# An antibody Fv against the ribonuclease P protein component

Target, from Candidatus Wolfebacteria: MLQKFFRLPIQEWMKDKKSKTIAIKGNFFIVRKRENGKNFSRFGVLASAKVFRGAVKRNRIKRKIFEAIRVSGLCQIPGKDILISVLPVAAGLPEEKIMESLPIILEKI

Starting Fv: VH: EVQLQQSGPELVKPGASVKISCKASGYIFKYHKMHWVKQSHGKSLEWVGYTFSRFNKIGYNQKFKSKATLTLDNSSRTAYMELRSLTSEDSAVYYCVRFDFDPDGLTAHYWGQGTTLTVSS VL: DIKMTQSPSSMYASLGERVTITCKASQGIENFLSWFQQKPGKSPKTLIYRADKLEDGVPSRFSGSGSGQDYSLTISSLEYEDMGIYYCLQGVSTPPTFGAGTKLELK

Folding the sequences together gives this model.
Amino acid sequence: MLQKFFRLPIQEWMKDKKSKTIAIKGNFFIVRKRENGKNFSRFGVLASAKVFRGAVKRNRIKRKIFEAIRVSGLCQIPGKDILISVLPVAAGLPEEKIMESLPIILEKI
Amino acid sequence: EVQLQQSGPELVKPGASVKISCKASGYIFKYHKMHWVKQSHGKSLEWVGYTFSRFNKIGYNQKFKSKATLTLDNSSRTAYMELRSLTSEDSAVYYCVRFDFDPDGLTAHYWGQGTTLTVSS
Amino acid sequence: DIKMTQSPSSMYASLGERVTITCKASQGIENFLSWFQQKPGKSPKTLIYRADKLEDGVPSRFSGSGSGQDYSLTISSLEYEDMGIYYCLQGVSTPPTFGAGTKLELK
């Protein structure tokens, strides 16, 4: 599980209206990134009820995404706050299909 | 045992370039960043930049962006720093350093032995 | 850039004495503070990382403390081999920045 230290404070992200945000869109994910001025990167994950009915499924996909980030070592890349959102086109797809596309978009960070 | 072995001392003329090497052993080279630090006589230590082979990332202190070029060769486990358009202000000891952030404190810092660069007219 | 103000710039101390060196950051650094020792002609050696965590192989007489902007390195009972220059480093913000150093000499 990704340590809390490397987790993006999403509430603070949403309140920040001035930072430049770069978006990278993939098949089932959009990745938004901002500069954070730190010697590491932080990650947040958004999975809406429109994509995943029920809290159990939403929490499971979030856990899988955070675990992939943890084992990848991406937090050691300096300077980025990254928000990963699961796109609505993923609704109704098996989690395995959605997760297969994650490495591709993470390489673009 | 982690070791960082740097190339030997350099004596060069102003305007020349030099390439300093740092060969790593005792760990999986590409999974860790390699940092470079300058220590000037009579001045504190200054961070130059880093390379991160796993993600193909290179970052510089803005102060050194026009002076230094950082590269690496994963197959030989060697990091390089090229310094160009040398002046006497570039005379210093340069270190390669392995430094990773770990909130739990499991990652240690390792320093090379240093490479002395003397730029003399 | 975060400025690291290290105090004192030099000091003399006797064997067995308790020594404290301080480092103040120009803003909060979230305990991403390291301490290094450098002996003449040698590369720096890490003593403390993450403000208060002792590096493997470093004697237990070394300890670190602090939070926010204010940090300290303490040597509980000075030994002859502790002579040298001590540096702090903040590692939270780019660029990482060092203090100017504290030269510790035997009295």
């Amino acid at each position: 599980m990704l340590q809390k230290f490397f987790r993006l404070p999403i509430q603070e992200w949403m309140k920040d209206k001035k930072s430049k945000t770069i978006a990278i869109k993939g098949n089932f994910f959009i990745v938004r990134k901002r500069e954070n001025g730190k010697n590491f990167s932080r990650f947040g994950v958004l999975a809406s009820a429109k994509v995943f009915r029920g809290a159990v499924k939403r929490n499971r996909i979030k856990r899988k995404i955070f675990e992939a980030i943890r084992v990848s070592g991406l937090c050691q890349i300096p300077g980025k706050d990254i928000l990963i959102s699961v796109l609505p086109v993923a609704a109704g797809l098996p989690e395995e299909k959605i997760m297969e596309s994650l490495p591709i978009i993470l390489e673009k960070i | 045992e982690v070791q960082l072995q740097q190339s030997g001392p350099e004596l060069v003329k102003p305007g020349a370039s030099v390439k300093i090497s740092c060969k790593a052993s005792g760990y999986i080279f590409k999974y860790h960043k390699m940092h470079w630090v300058k220590q000037s006589h009579g001045k504190s230590l200054e961070w130059v930049g880093y390379t991160f082979s796993r993600f193909n990332k290179i970052g510089y202190n803005q102060k050194f962006k026009s002076k230094a070029t950082l590269t690496l060769d994963n197959s030989s486990r060697t990091a390089y720093m090229e310094l160009r358009s040398l002046t006497s202000e570039d005379s210093a000891v340069y270190y390669c350093v392995r430094f990773d952030f770990d909130p739990d404190g499991l990652t240690a810092h390792y320093w090379g032995q240093g490479t002395t660069l003397t730029v003399s007219s | 850039d975060i400025k690291m103000t290290q105090s004192p710039s030099s000091m003399y101390a006797s064997l067995g004495e308790r020594v404290t060196i301080t480092c103040k950051a120009s803003q909060g650094i979230e305990n991403f503070l390291s301490w290094f020792q450098q002996k003449p002609g040698k590369s720096p050696k890490t003593l403390i990382y993450r403000a208060d965590k002792l590096e493997d192989g470093v004697p237990s007489r070394f300890s670190g403390s602090g939070s926010g902007q204010d940090y300290s390195l303490t040597i509980s009972s000075l030994e002859y081999e502790d002579m040298g220059i001590y540096y702090c480093l903040q590692g939270v913000s780019t660029p990482p920045t060092f203090g100017a150093g504290t030269k510790l000499e035997l009295k």

Binder residues carry H: for the heavy chain or L: for the light chain, and target residues have no prefix. Numbering is sequential along each chain and follows no antibody scheme.

The site has three parts. In the starting design, CDR-H1 and CDR-H2 cover the helix and loop from Ser72 to Pro78, along with Ile109. CDR-L3 runs beside the loop from Gly37 to Phe40. CDR-H3 and CDR-L1 reach Gln3 and the helical residues Phe5 and Phe6.

All structures and binding changes here are computed, and none has been checked by measurement.

## The Gln76 region and the Lys38 loop

The first variant has leucine in place of H:Lys33, asparagine in place of H:Tyr50 and tyrosine in place of H:Phe52. It is predicted to be strongly affinity-reducing, so the starting design remains the template, the best design so far on which each variant is built. In the template, H:Lys33 hydrogen-bonds to the Gln76 backbone, H:Tyr50 rests on Pro78, and H:Phe52 covers Gln76 and Ile77. The variant cannot be placed reliably on the target, so which mutation matters is unknown.

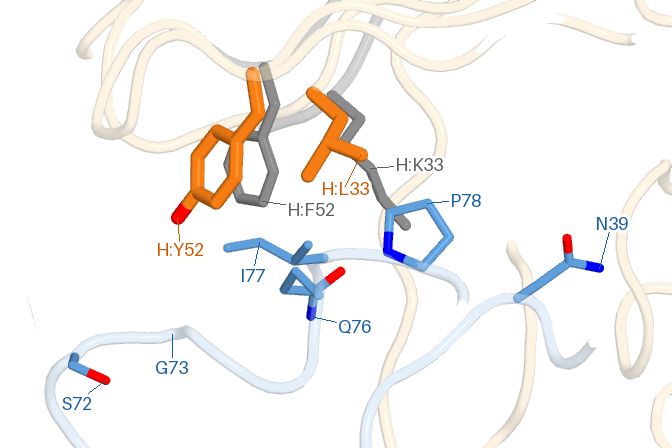
Tyrosine in place of H:Phe52 and leucine in place of H:Lys33 near Gln76, Ile77 and Pro78, with old side chains gray, new ones orange and target residues blue. In every panel, a dashed line is a polar contact in that particular model; a bond that most other predictions lack is treated as absent in the text.

Next come tyrosine in place of L:Glu30 and isoleucine in place of L:Arg50. In a word, the prediction is worse, and by a wide margin. L:Glu30 forms a salt bridge with Lys38 that tyrosine cannot make, while L:Arg50 only grazes Phe5. No dependable model of the new complex is available to explain the drop, and neither mutation is kept.

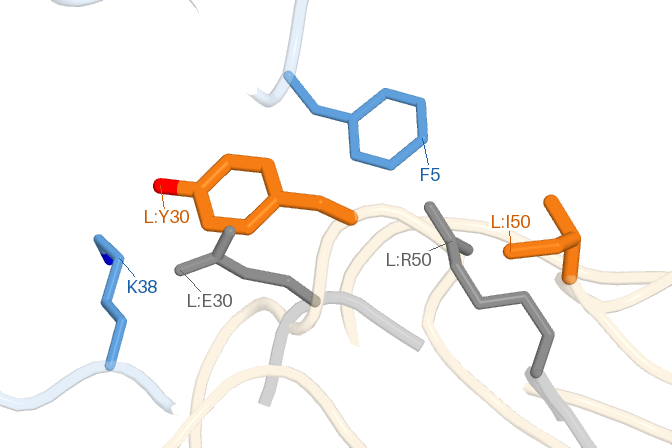
Tyrosine in place of L:Glu30 and isoleucine in place of L:Arg50, with Phe5 and Lys38.

What glutamate in place of H:Arg54, valine in place of H:Phe55 and histidine in place of L:Thr94 do to predicted binding is reduce it sharply. In the template, which stays, H:Arg54 hydrogen-bonds to the Ser72 backbone, H:Phe55 lies across Gly73, Leu74 and Ile77, and L:Thr94 hydrogen-bonds along Gly37 to Asn39. Disturbing both regions at once may be too much, though the variant's pose is too uncertain to tell.

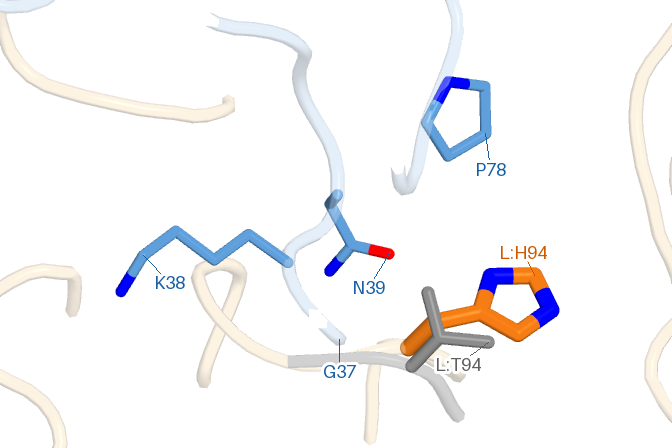
Histidine in place of L:Thr94, with Gly37, Lys38, Asn39 and Pro78.

With the template as the baseline, tyrosine in place of L:Val92 plus glutamine in place of L:Thr94 raises predicted affinity. Valine's packing is limited to Phe40, whereas the larger tyrosine also reaches Phe5 and Lys38, keeping the backbone hydrogen bond with Asn39. L:Gln94 retains the backbone bond with Gly37 but trades threonine's bonds to Lys38 and Asn39 for packing. The added surface plausibly outweighs those losses and that of the L:Glu30 salt bridge. This variant becomes the template.

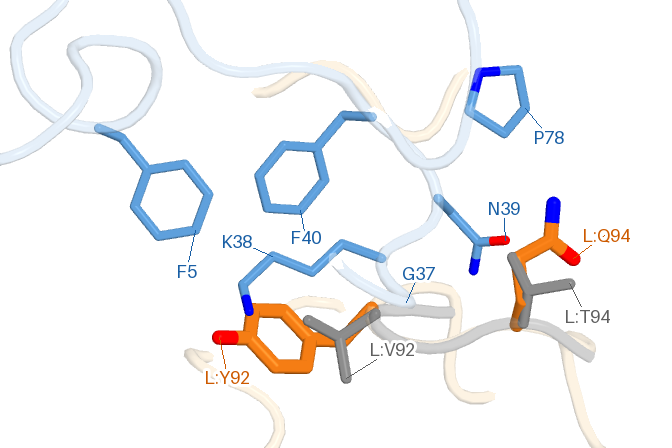
Glutamine in place of L:Thr94 and tyrosine in place of L:Val92, with Phe5, Gly37 to Phe40, and Pro78.

On a quick pass, glutamine in place of H:Arg54 with arginine in place of L:Ser93 seems binding-neutral in the prediction. H:Gln54 hydrogen-bonds to the backbone of Ser72, a residue the arginine only brushes in this template. L:Arg93 gives up a backbone bond to Asn39, leans on Gly37 and brings its positive charge close to Lys38. Gains and costs may cancel, and the template is unchanged.

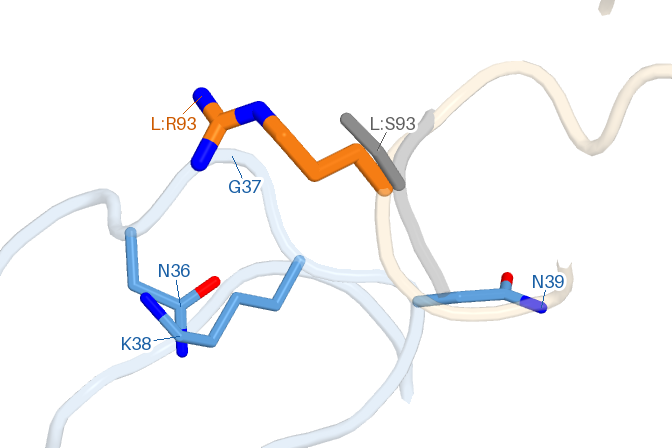
Arginine in place of L:Ser93, beside Asn36 to Asn39.

The set of asparagine in place of H:Asp102, isoleucine in place of H:Leu106 and tyrosine in place of L:Ser93 is predicted to outperform the template. H:102 loses its contact with Phe6, H:106 has no stable contact in either form, and L:Tyr93 merely skims Gly37 to Asn39, without serine's backbone bond. The contacts do not explain the gain. All three mutations are carried forward.

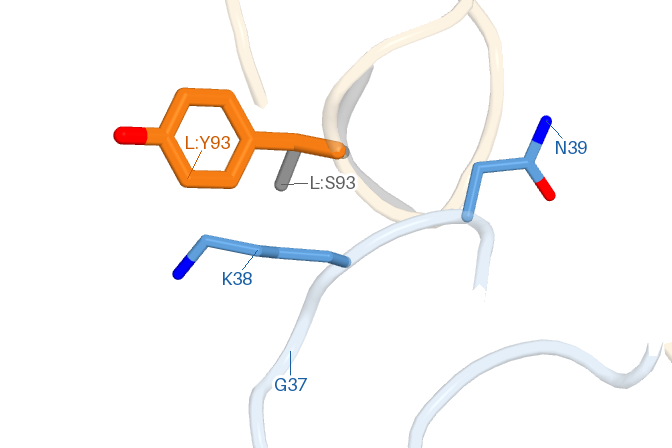
Tyrosine in place of L:Ser93, beside Gly37, Lys38 and Asn39.

## The surfaces around Ile77 and Phe40

Methionine in place of H:Phe55 with isoleucine in place of L:Gln94 is predicted to be affinity-reducing, and is dropped. Methionine still meets Leu74 and Ile77 but misses Gly73, where the lack of a side chain can let a flat ring lie close. L:Ile94 keeps the backbone bond with Gly37 and adds packing on Gly37 and Lys38, while L:Glu30 loses touch with Phe5. The missing ring is a plausible cause, but the isoleucine could share the blame.

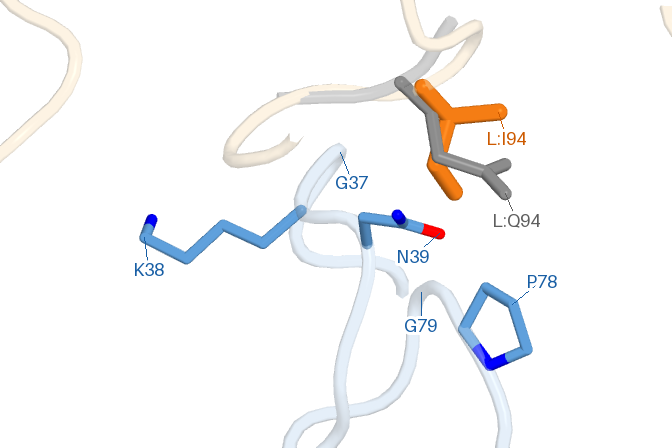
Isoleucine in place of L:Gln94, with Gly37 to Asn39, Pro78 and Gly79.

For tryptophan in place of H:Tyr50, leucine in place of L:Phe32 and histidine in place of L:Tyr93, the one-word prediction is neutral. Tryptophan takes over the contact with Pro78, and leucine those with Phe5 and Phe40, suggesting that both positions accept other hydrophobic shapes. L:His93 regains the backbone bond to Asn39, with no net benefit to the variant. The template stays.

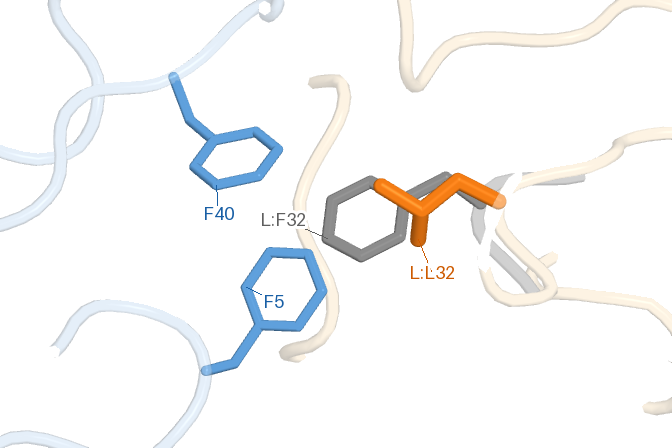
Leucine in place of L:Phe32, with Phe5 and Phe40.

What leucines in place of both H:Arg54 and H:Asn102 do to modelled binding is essentially nothing. H:Leu54 cannot make the arginine's hydrogen bond and scarcely reaches Ser72. H:Leu102 settles against Phe6 and Gln76, where asparagine has no lasting contact. One change may offset the other, or both may matter little. Neither is kept.

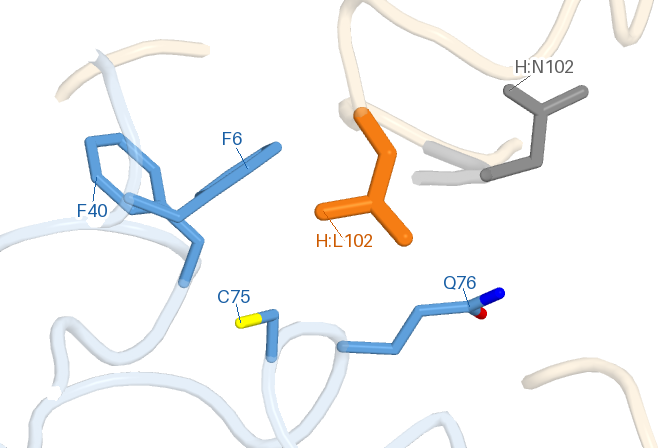
Leucine in place of H:Asn102 among Phe6, Phe40, Cys75 and Gln76, with the old binder laid onto the new pose.

Against the same baseline, isoleucine in place of H:Phe55 plus leucine in place of L:Tyr92 lowers predicted affinity greatly. H:Ile55 holds only Ile77, letting go of Gly73 and Leu74. L:Leu92 keeps Lys38, Phe40 and the backbone bond with Asn39, but falls short of Phe5. Both replacements are hydrophobic, so ring size and shape probably matter at one or both positions. The variant is discarded.

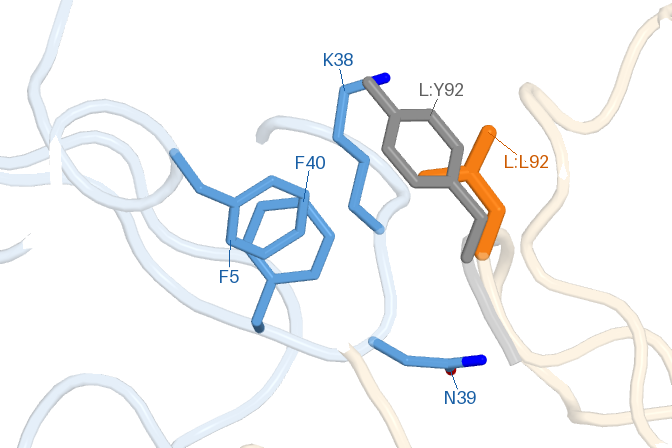
Leucine in place of L:Tyr92, with Phe5, Lys38, Asn39 and Phe40.

## The Asn39 contacts and the edges of the site

At a glance, leucine in place of H:Arg54 with aspartate in place of L:Tyr93 seems to hurt predicted binding. L:Asp93 gains a salt bridge with Lys38 and a backbone bond to Asn39, while H:54 again loses its bond to Ser72 and L:Gln94 leaves Pro78. The same leucine appears in a neutral variant above, which casts suspicion on the aspartate, although H:Leu102 may mask a cost there. A salt bridge does not always repay the cost of stripping water from its charges. The template stands.

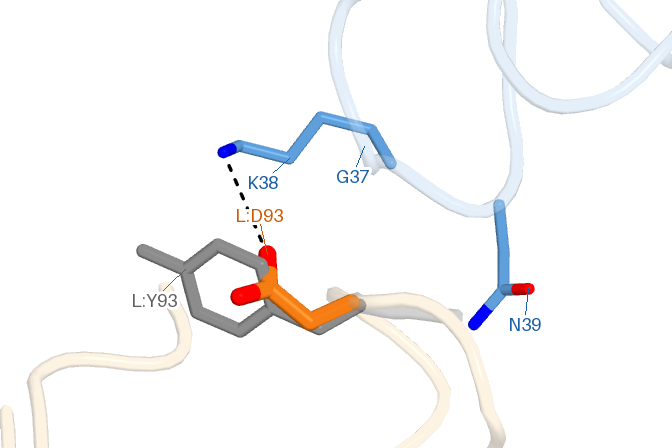
Aspartate in place of L:Tyr93, beside Gly37, Lys38 and Asn39.

The set of aspartate in place of H:Pro103, threonine in place of L:Gln94 and glutamine in place of L:Pro96 outperforms the template in the prediction, and replaces it. H:103 swaps a backbone hydrogen bond to Gln3 for packing against it. The restored L:Thr94 keeps the backbone bond with Gly37 and shifts its packing from Asn39 and Pro78 to Gly37 and Lys38. L:Gln96, like the proline, hardly meets Asn39. Elsewhere, H:Phe101 gains contact with Asn39, while L:Glu30 and L:Tyr92 lose Phe5. Removing the prolines may let the loops settle differently, but no single mutation can be credited.

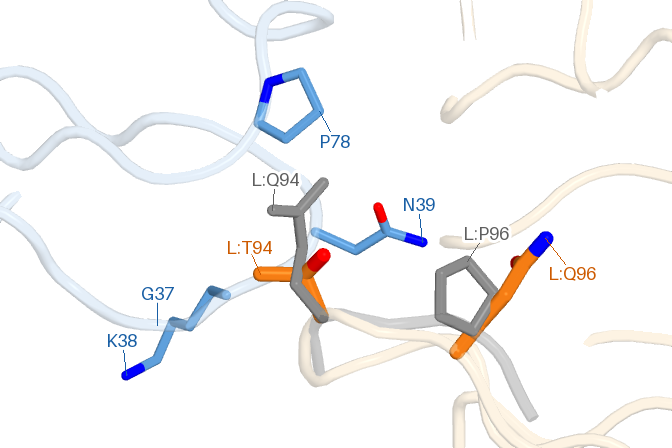
Threonine in place of L:Gln94 and glutamine in place of L:Pro96, with Gly37 to Asn39 and Pro78.

Alanine in place of H:Lys57 with valine in place of L:Phe32 is computed to be affinity-neutral, and is not adopted. Alanine loses the lysine's packing on Ile77 and its hydrogen bond to the Ile109 backbone. Valine keeps Phe5 but not Phe40. These contacts may be dispensable, or H:Phe101 and L:Tyr92 may compensate, since both now touch Phe5.

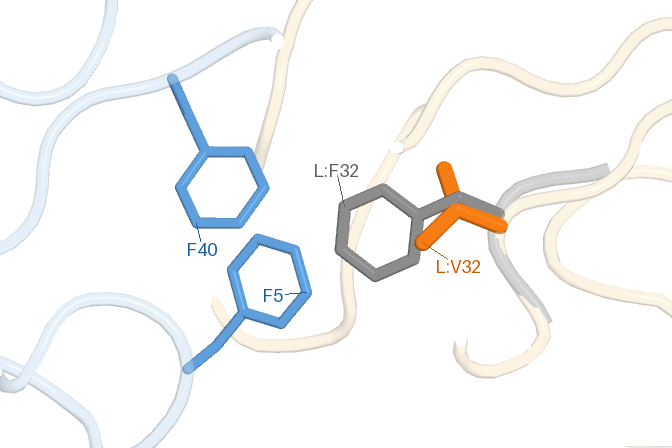
Valine in place of L:Phe32, with Phe5 and Phe40.

Summed up in a word, the prediction for histidine in place of L:Tyr93 and lysine in place of L:Gln96 is worse. Histidine exchanges the tyrosine's packing on Lys38 for a backbone bond to Asn39. L:Lys96 remains at the fringe of Asn39, and H:Phe101 loses its contact with that residue. A new salt bridge from H:Asp103 to Arg70 does not rescue the variant. Because L:His93 also occurs in a neutral variant, the lysine may be the larger problem, though the backgrounds differ. Neither mutation is kept.

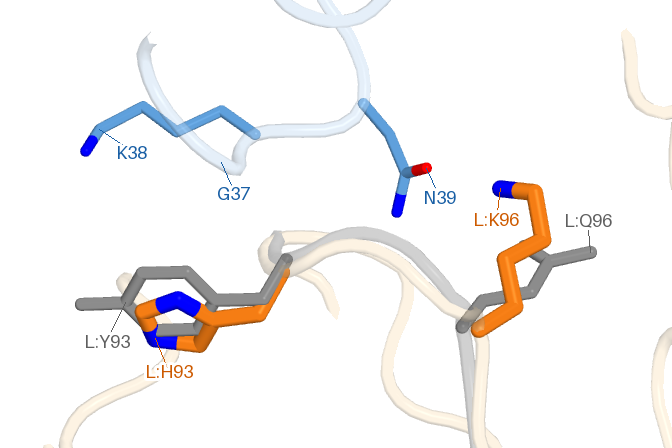
Histidine in place of L:Tyr93 and lysine in place of L:Gln96, beside Gly37, Lys38 and Asn39.

## Gly73 to Pro78, and the pair of Lys38 and Phe40

What tyrosine in place of H:His32, lysine in place of H:Phe55 and serine in place of H:Asp103 do to expected binding is reduce it. H:32 makes no stable contact either way. H:Lys55 lies along Leu74 and Ile77 but, like methionine, misses Gly73. H:Ser103 touches Phe5 instead of Gln3, and H:Phe101 loses packing on Asn39 and Gln76. The result again fits a preference for a ring at H:55, without isolating it. The template is retained.

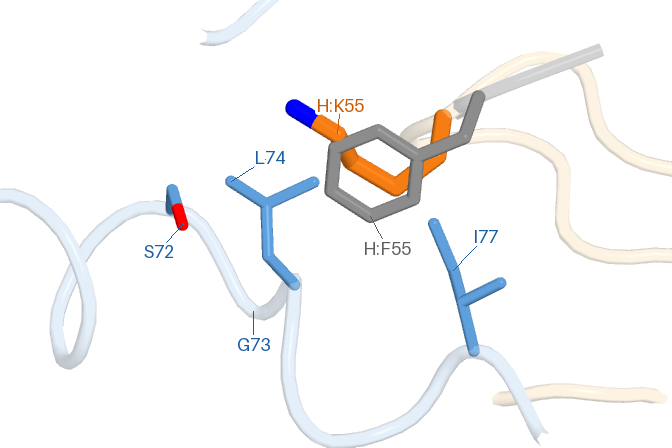
Lysine in place of H:Phe55, with Ser72, Gly73, Leu74 and Ile77.

Relative to the template, histidine in place of H:Lys33, serine in place of H:Asn102 and histidine in place of L:Tyr92 lower predicted affinity steeply. H:His33 keeps Pro78 and the bond to the Gln76 backbone, but loses the bond to its side chain. H:102 only grazes Phe6 before and after. L:His92 preserves the tyrosine's contacts and even adds a hydrogen bond to Lys38. Elsewhere, H:Phe101 comes away from Asn39 and Phe40, and H:Lys57 from Ile109. A looser hold on Gln76 and poorer seating of H:Phe101 may both contribute. The variant is dropped.

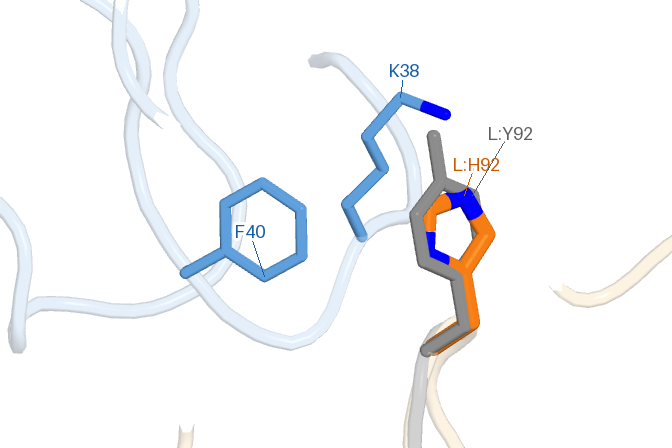
Histidine in place of L:Tyr92, with Lys38 and Phe40.

## The whole interface

The best design overall is: VH: EVQLQQSGPELVKPGASVKISCKASGYIFKYHKMHWVKQSHGKSLEWVGYTFSRFNKIGYNQKFKSKATLTLDNSSRTAYMELRSLTSEDSAVYYCVRFDFNDDGITAHYWGQGTTLTVSS VL: DIKMTQSPSSMYASLGERVTITCKASQGIENFLSWFQQKPGKSPKTLIYRADKLEDGVPSRFSGSGSGQDYSLTISSLEYEDMGIYYCLQGYYTPQTFGAGTKLELK

It is predicted to bind far better than the start, and its interface is modelled with confidence. The heavy chain has asparagine in place of H:Asp102, aspartate in place of H:Pro103 and isoleucine in place of H:Leu106. The light chain has tyrosines in place of L:Val92 and L:Ser93, and glutamine in place of L:Pro96. L:94 is back to its original threonine.

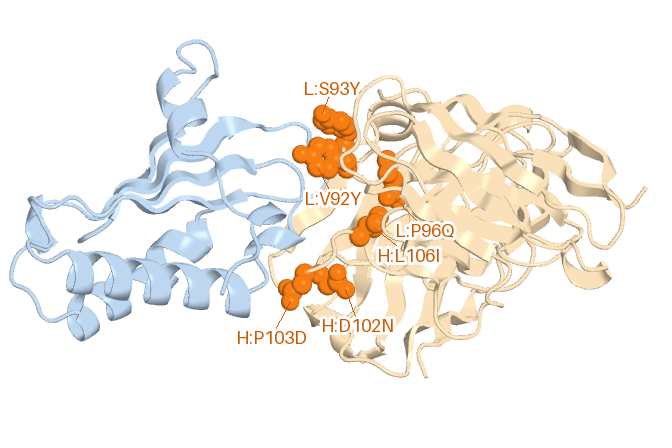
The final complex, with the target pale blue, the binder pale orange and side chains that differ from the start as orange spheres.

The predictions favor broad aromatic side chains combined with hydrogen bonds to the target's backbone. Since every variant combines mutations, preferences at single positions are inferences.

On the heavy chain, they favor phenylalanine at H:55 over Gly73, Leu74 and Ile77, and lysine at H:33 to hydrogen-bond with Gln76. Aromatics at H:50 and H:52 cover Gln76 to Pro78. H:Phe101, never mutated, links Phe6, Asn39, Phe40 and Gln76. On the light chain, they favor tyrosines at L:92 and L:93 and threonine at L:94, packed along the Gly37 to Phe40 loop while the CDR-L3 backbone bonds to Gly37 and Asn39.

There appears to be room for smaller hydrophobic residues at L:32, tryptophan at H:50 and uncharged residues at H:54 and H:57. The changes to avoid are replacing H:Phe55, H:Lys33 or L:Tyr92, since every variant that does so is predicted to bind less well. Aspartate at L:93 and lysine at L:96 also look unfavorable, and a new salt bridge or hydrogen bond to Lys38 is not enough to raise predicted affinity.